# Interface edits in a minibinder against a Bacillaceae protein

The target is a molybdenum cofactor sulfurase middle domain-containing protein from Bacillaceae.

Target sequence: MLIGYMKKIVRHPVKSFYGESVQKSKIMEYGLYGDRSHAYLDEKRKGEFLTITQFPEMVRYKARFAGEEFMDEYPKVEIMTPEGKVADWKDEEIIKEIENKSKRKISTIEYSPSHVPLGSIAEEHI

Starting binder, 64 residues: QELEIIFKDSPVELPPADSAKGGFIKVVKKNPSPAQIEALLRFVKKNFDLTPEQFQELKKFLNQ

Backbone model:
């Protein structure tokens, strides 16, 4: 069934990073496949996401799924830094860069393909 | 139980009025769960300007 006008399908593999345009997406019970399924956490605010409130430059980091999309596991999450460096989203140098720029200690969280909590996908938390 | 959206370029004959880079979403289903249907309806309501009639047509399609 064809519906409505849209410029592109956009999802955000990493919460608060710039998203990726895709030609198709599975619709999971939470929304688009893997939308905001990965996030950095601010350790000073344990249980809270690192967002553009703490680190405004997050909007200049780009994230994509790099590989085949399965229902039981995510493909590799690849990021590009504002400077054009390409790495895995958990790469040690990327983590150090984010910590140095944000002045925060961070950790990572990854949800399953079958479930991403509403708190992760909420719009007020880019 | 699968539900998928696929971006399609503008229809062959009639592009949108603002005719920049854009298109339509094709919805493909295979026995979608109630929760998948709700997730798609929330996505469509948030990201598209459907008329009430178009939205009801989509709901009927998803529940067939």
């Amino acid at each position: 069934m064809l519906i409505g006008y849209m410029k592109k399908i956009v999802r955000h593999p990493v919460k608060s990073f710039y998203g990726e345009s895709v030609q198709k997406s599975k619709i999971m019970e939470y929304g688009l496949y893997g939308d905001r399924s990965h996030a950095y956490l601010d350790e000073k605010r344990k249980g809270e996401f690192l967002t553009i409130t703490q680190f405004p430059e997050m909007v200049r980091y780009k994230a994509r799924f790099a590989g085949e999309e399965f229902m039981d596991e995510y493909p590799k999450v690849e990021i590009m830094t504002p400077e054009g460096k390409v790495a895995d989203w958990k790469d040690e140098e990327i983590i150090k860069e984010i910590e140095n720029k944000s002045k925060r200690k961070i950790s990572t969280i990854e949800y399953s393909p079958s479930h991403v909590p509403l708190g992760s996908i909420a719009e007020e938390h880019i | 139980q699968e539900l998928e959206i696929i971006f399609k370029d503008s229809p062959v004959e009639l592009p949108p009025a603002d005719s920049a880079k854009g298109g339509f979403i094709k919805v493909v289903k295979k026995n979608p769960s109630p929760a998948q249907i709700e997730a798609l309806l929330r996505f469509v309501k948030k990201n598209f300007d459907l008329t009430p009639e178009q939205f009801q047509e989509l709901k009927k399609f998803l529940n067939q």

Nothing here rests on measurement; every structure and every effect on binding is a prediction.

## The binder's second strand, helices and connecting loop

The first design makes the edit F24→P in the binder's second strand, where phenylalanine lies against target G4. Carrying this edit, the binder is predicted to be severely impaired relative to the parent sequence, meaning the best design so far, here the starting binder. No reliable complex emerges. Proline lacks an amide hydrogen and fits strands poorly, so it probably disturbs the neighbouring residues that pair with the target's backbone.

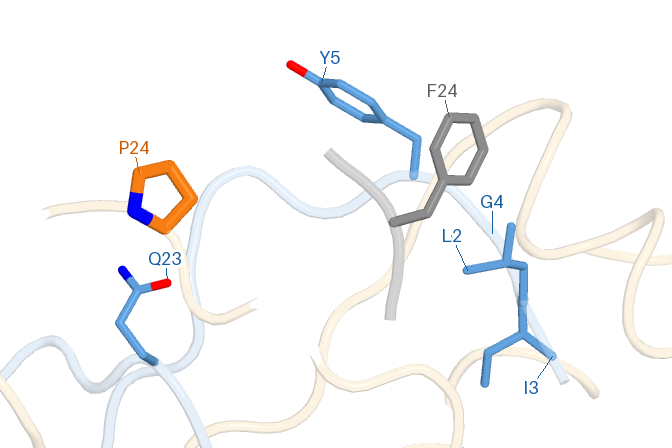
F24→P laid onto the earlier pose near target L2, I3, G4 and Y5, with the old side chain gray, the new one orange and target residues blue. Each close-up shows one of several predicted models, with close polar atoms joined by dashes; only those that persist from model to model count as bonds in the text.

In the binder's first helix, Q36→S replaces a glutamine that hydrogen-bonds to the backbone of target I27. Predicted affinity falls sharply relative to the parent sequence, and the binder's position becomes uncertain. Serine is also polar, but is probably too short to reach that backbone.

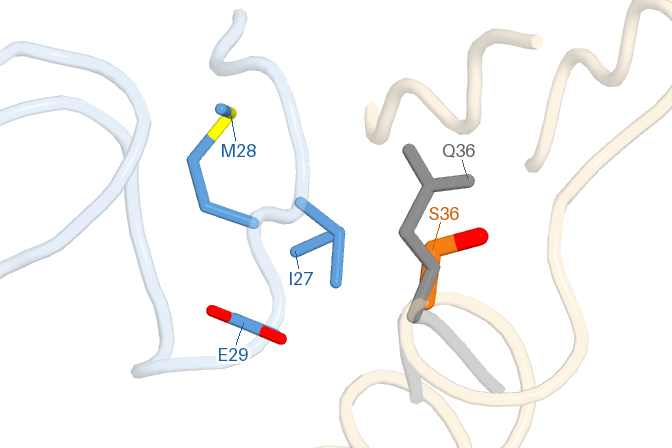
Q36→S beside target I27, M28 and E29.

E57→R reverses a charge in the binder's second helix, where glutamate rests against target M1. Set against the parent sequence, this design's computed affinity comes out far behind. No dependable binding mode is found. Arginine may be unwelcome near the target's positively charged amino terminus, although the original contact is not a salt bridge.

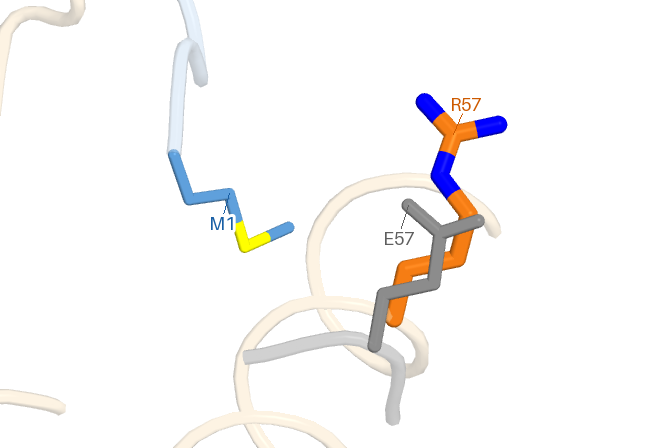
E57→R next to target M1.

V44→Y enlarges a first-helix residue of the binder that touches target I3. The predicted consequence for complex formation is a large loss against the parent sequence. The design has no well-defined placement on the target. A space suited to valine probably cannot hold an aromatic ring and its hydroxyl.

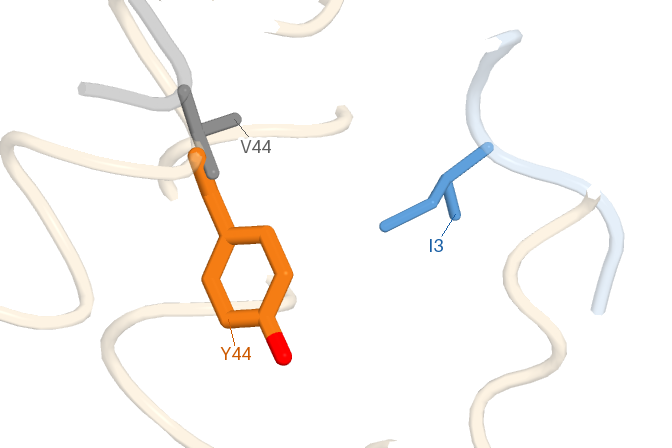
V44→Y next to target I3.

G23→Q adds a side chain to the binder's second strand, where glycine makes a backbone hydrogen bond with target M6. The binder bearing it is expected to engage the target far less tightly than the parent sequence does. Its docking is unresolved. Glutamine has the same backbone groups, so the likely problem is a lack of room, or a conformation that glycine adopts more easily.

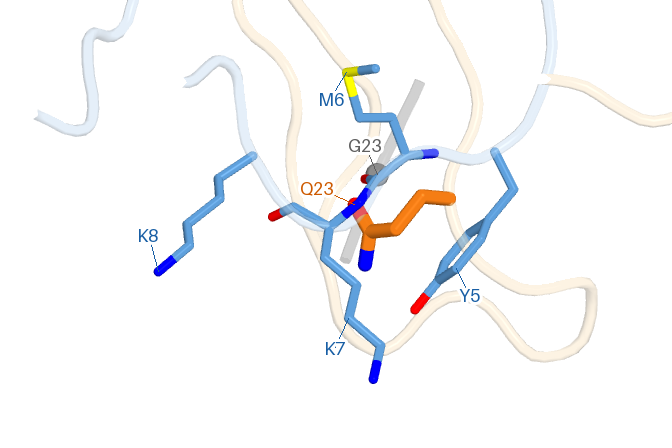
G23→Q laid onto the earlier pose near target Y5, M6, K7 and K8.

E57→M puts an uncharged, hydrophobic residue in place of the binder glutamate touching target M1. This design shows much poorer predicted binding than the parent sequence, with no trustworthy arrangement of the chains. Since methionine and arginine both fare badly, added positive charge cannot be the whole explanation. Losing the carboxylate may matter, but the contacts do not show why.

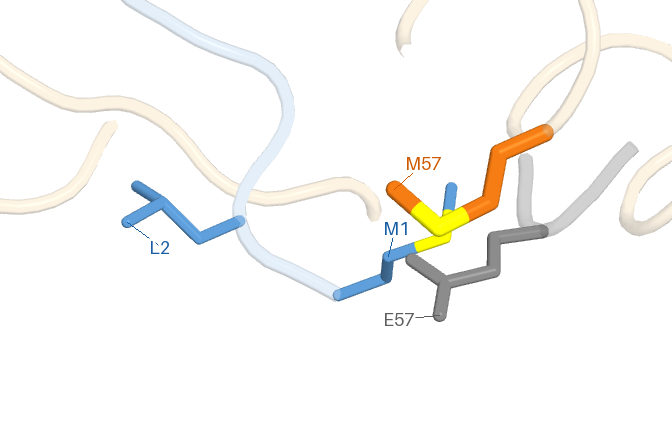
E57→M beside target M1 and L2.

F24→L exchanges the binder's ring over target G4 for a branched aliphatic group. With this edit, modelled binding is heavily impaired relative to the parent sequence, and the complex cannot be placed with confidence. Leucine is compatible with strands, so proline's backbone effects do not account for both results. Both edits remove a flat ring, which may be what best covers a target glycine.

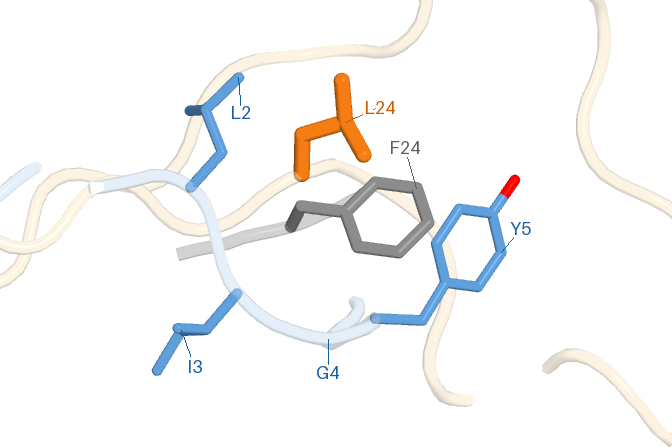
F24→L near target L2, I3, G4 and Y5.

L50→N alters the loop between the binder's helices, where leucine only grazes target G4. Computed affinity drops far below that of the parent sequence. No convincing complex forms, which so faint a contact does not explain. The leucine may instead support the binder's own hydrophobic core, a role asparagine would fill poorly.

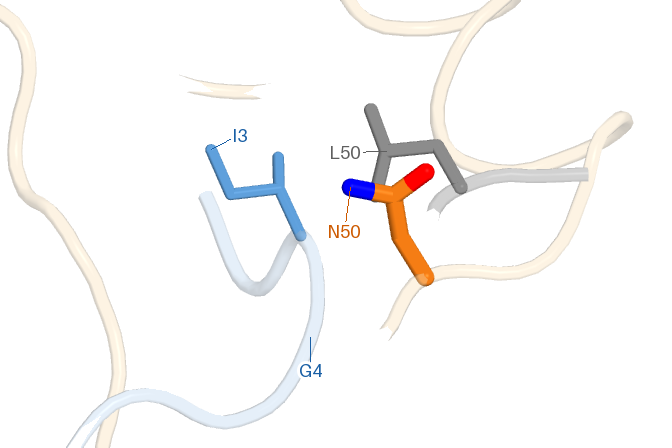
L50→N near target I3 and G4.

## The binder's first strand and the loop over target I3 to M6

E4→F changes a residue in the binder's first strand that makes only glancing contact with target K24, S25, K26 and I27. The predicted affinity of this design comes out ahead of the parent sequence's. F4 now lies against target K24 and K26. Although glutamate complements their charge, a ring can cover the lysines' long hydrocarbon stems and may attract their charged tips. Phenylalanine also suits a strand better. The edit is carried forward into the parent sequence.

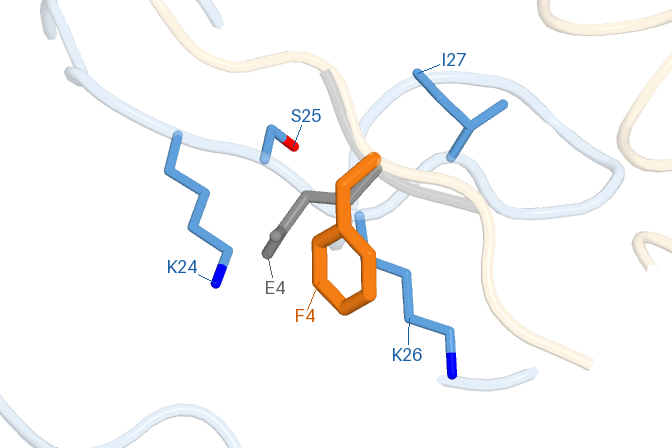
E4→F facing target K24, S25, K26 and I27.

In the loop after the binder's first helix, F48→M replaces a ring that contacts target I3, G4, Y5 and M6. For complex formation, the computed result is a gain over the parent sequence. M48 touches the same residues, while binder L58 loses contact with target M1. The contacts alone do not explain the gain, though flexible methionine may follow this surface with less strain. The parent sequence now carries both F4 and M48.

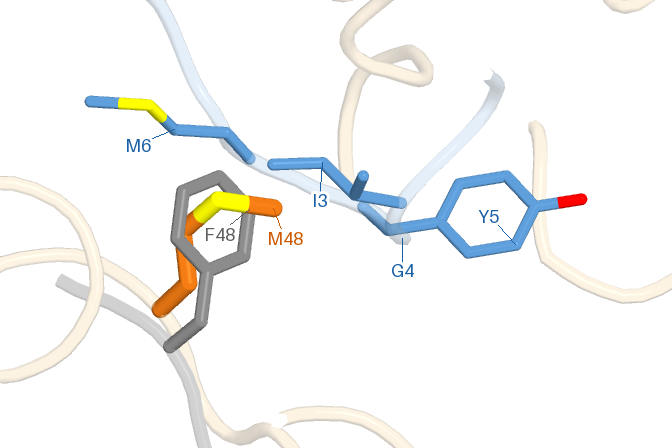
F48→M against target I3, G4, Y5 and M6.

## The binder's strands along the target's strand edges

I6→T introduces a hydroxyl into the binder's first strand, where isoleucine leans on target K24. This binder is predicted to engage the target about as tightly as the parent sequence does. T6 keeps the K24 contact and hydrogen-bonds to the backbone of target Q23. Elsewhere, binder K8 meets target L2, binder L14 meets target Q23, and binder K21 hydrogen-bonds to the backbone of target Y5. Binder F7 and N47 lose their contacts with target K7 and M6, respectively. These changes may offset one another, and the edit is not kept.

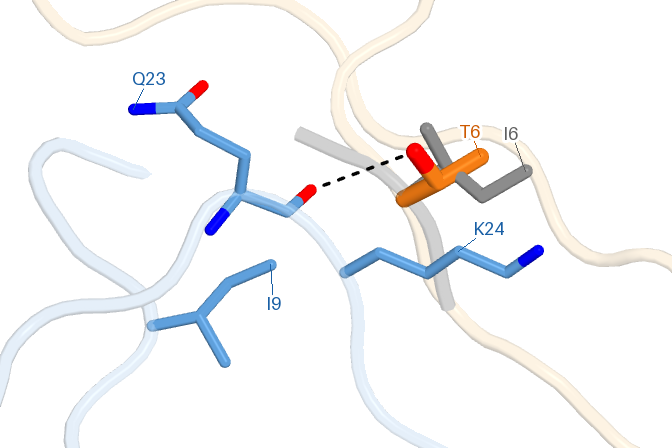
I6→T near target I9, Q23 and K24.

I25→V shortens a second-strand residue of the binder that pairs with the backbone of target I3 and G4 and contacts target I3, M6 and I9. The design shows essentially unchanged predicted binding compared with the parent sequence. V25 preserves all these interactions, although binder N47 parts from target M6 and binder L58 from target I3. Either β-branched hydrophobic residue appears adequate, and the parent sequence retains I25.

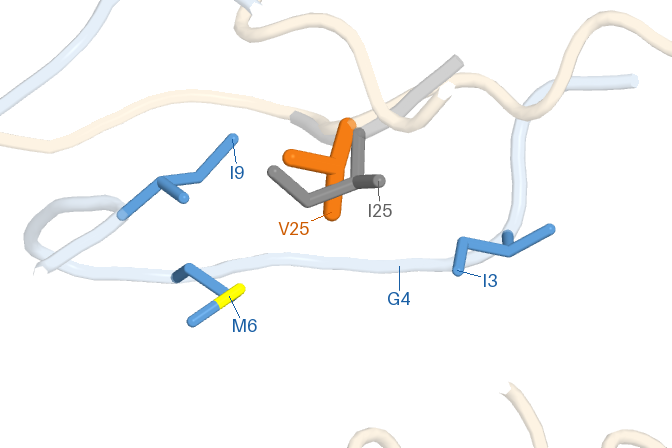
I25→V among target I3, G4, M6 and I9.

G23→V places a β-branched residue at the binder glycine paired with target M6. Carrying it, the binder is predicted to be greatly impaired relative to the parent sequence. V23 touches target I3 and M6, but its backbone bonds to target I3 and G4 instead of M6, suggesting that the strand has slipped. Binder F24 loses its contact with target Y5, while binder I5, F7 and Q36 gain contacts with target S25, M6 and E29, respectively. Together with the glutamine result, this suggests that the original pairing has little room for a side chain here. The edit is dropped.

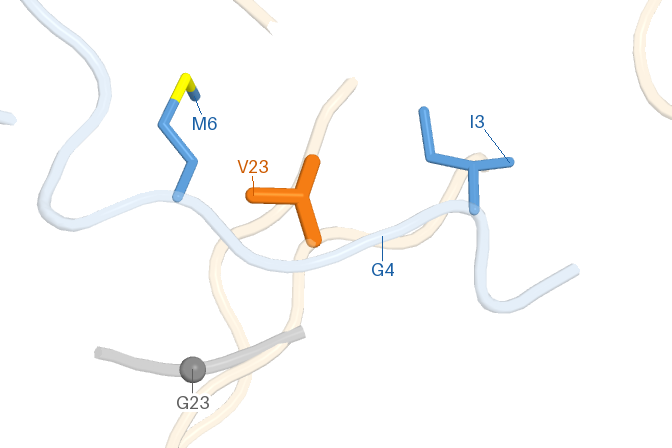
G23→V near target I3, G4 and M6, with the old binder laid onto the new pose.

## The binder's contacts with target K24, K26, M6 and L32

E2→W replaces the glutamate in the binder's first strand that forms a salt bridge with target K26. Modelled affinity decreases steeply relative to the parent sequence, which stays as it is. W2 finds no lasting partner, and binder N47 loses contact with target M6. The edit apparently gives up a charge pair without burying the ring in return, so the benefit of an aromatic at binder position 4 does not extend to this one.

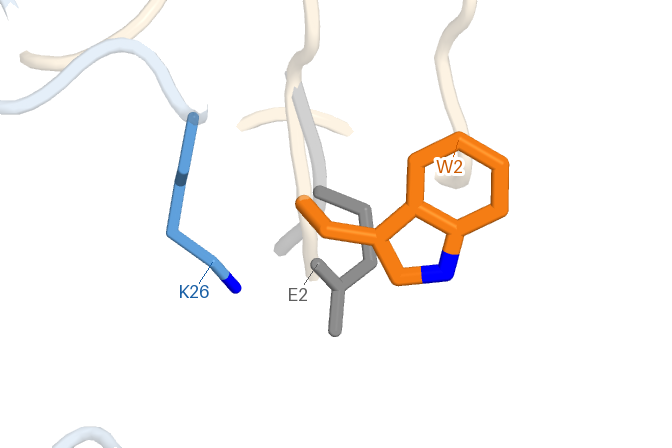
E2→W beside target K26.

F43→V shrinks a residue in the binder's first helix that touches both target M6 and L32. Against the parent sequence, its predicted affinity comes out far behind. V43 reaches only L32, and contact with target E29 passes from binder A39 to Q36. Valine is probably too small to span this hydrophobic patch, and it is also less suited to a helix. F43 is retained.

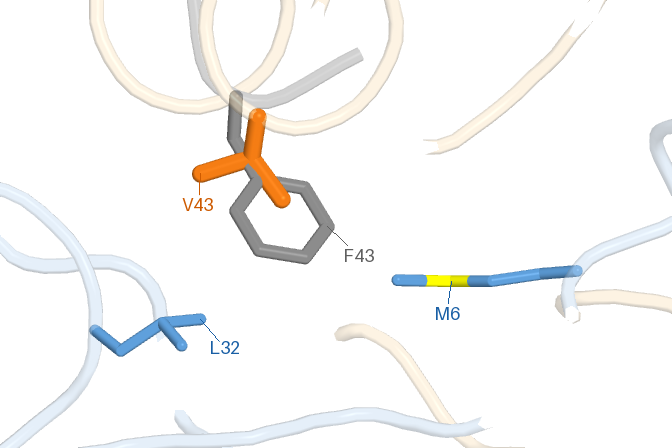
F43→V near target M6 and L32.

F4→Y adds a hydroxyl to the binder ring that lies on target K24 and K26. The computed effect on complex formation is little or no difference from the parent sequence. Y4 keeps both lysine contacts, and binder E57 regains contact with target M1. The ring seems to supply the useful interaction, with no evident benefit from the hydroxyl, so F4 stays.

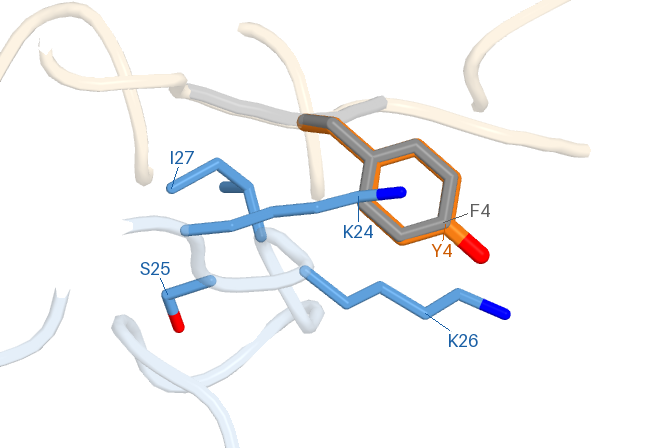
F4→Y facing target K24, S25, K26 and I27.

## The resulting complex

The best design overall carries E4→F and F48→M. It is predicted to bind far better than the starting binder, and its interface is modelled with confidence.

Final sequence: QELFIIFKDSPVELPPADSAKGGFIKVVKKNPSPAQIEALLRFVKKNMDLTPEQFQELKKFLNQ

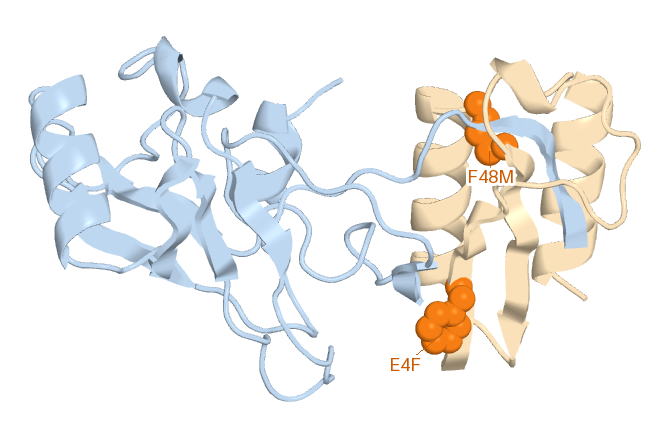
The whole final complex, with the target pale blue, the binder pale orange and the side chains of F4 and M48 as orange spheres.

## What the target asks of a binder

The predictions favor a binder that pairs backbone to backbone with both target strands at this site. Binder L3, I5 and F7 bond to target I27, S25 and Q23, while binder G23, I25 and V27 follow the target's amino-terminal stretch from M6 back to M1. Within that second binder strand, they favor glycine at position 23, phenylalanine at 24, and isoleucine or valine at 25.

Over the target's lysines, the preferred combination is a glutamate at binder position 2 to pair with target K26 and a phenylalanine or tyrosine at position 4 to cover target K24 and K26. Binder position 6 accepts isoleucine or threonine.

The hydrophobic surface formed by target I3, M6 and L32 appears to reward closely matched sizes. The predictions favor a large ring at binder position 43, valine over tyrosine at 44, and methionine over phenylalanine at 48. Glutamine at binder position 36 supplies the reach to bond with the backbone of target I27.

The predictions argue against adding a side chain at binder position 23, removing the rings at 24 or 43, shortening Q36, or trading the salt bridge at position 2 for bulk. They also favor keeping binder L50 and E57, whose modest contacts with the target understate the predicted cost of replacing them.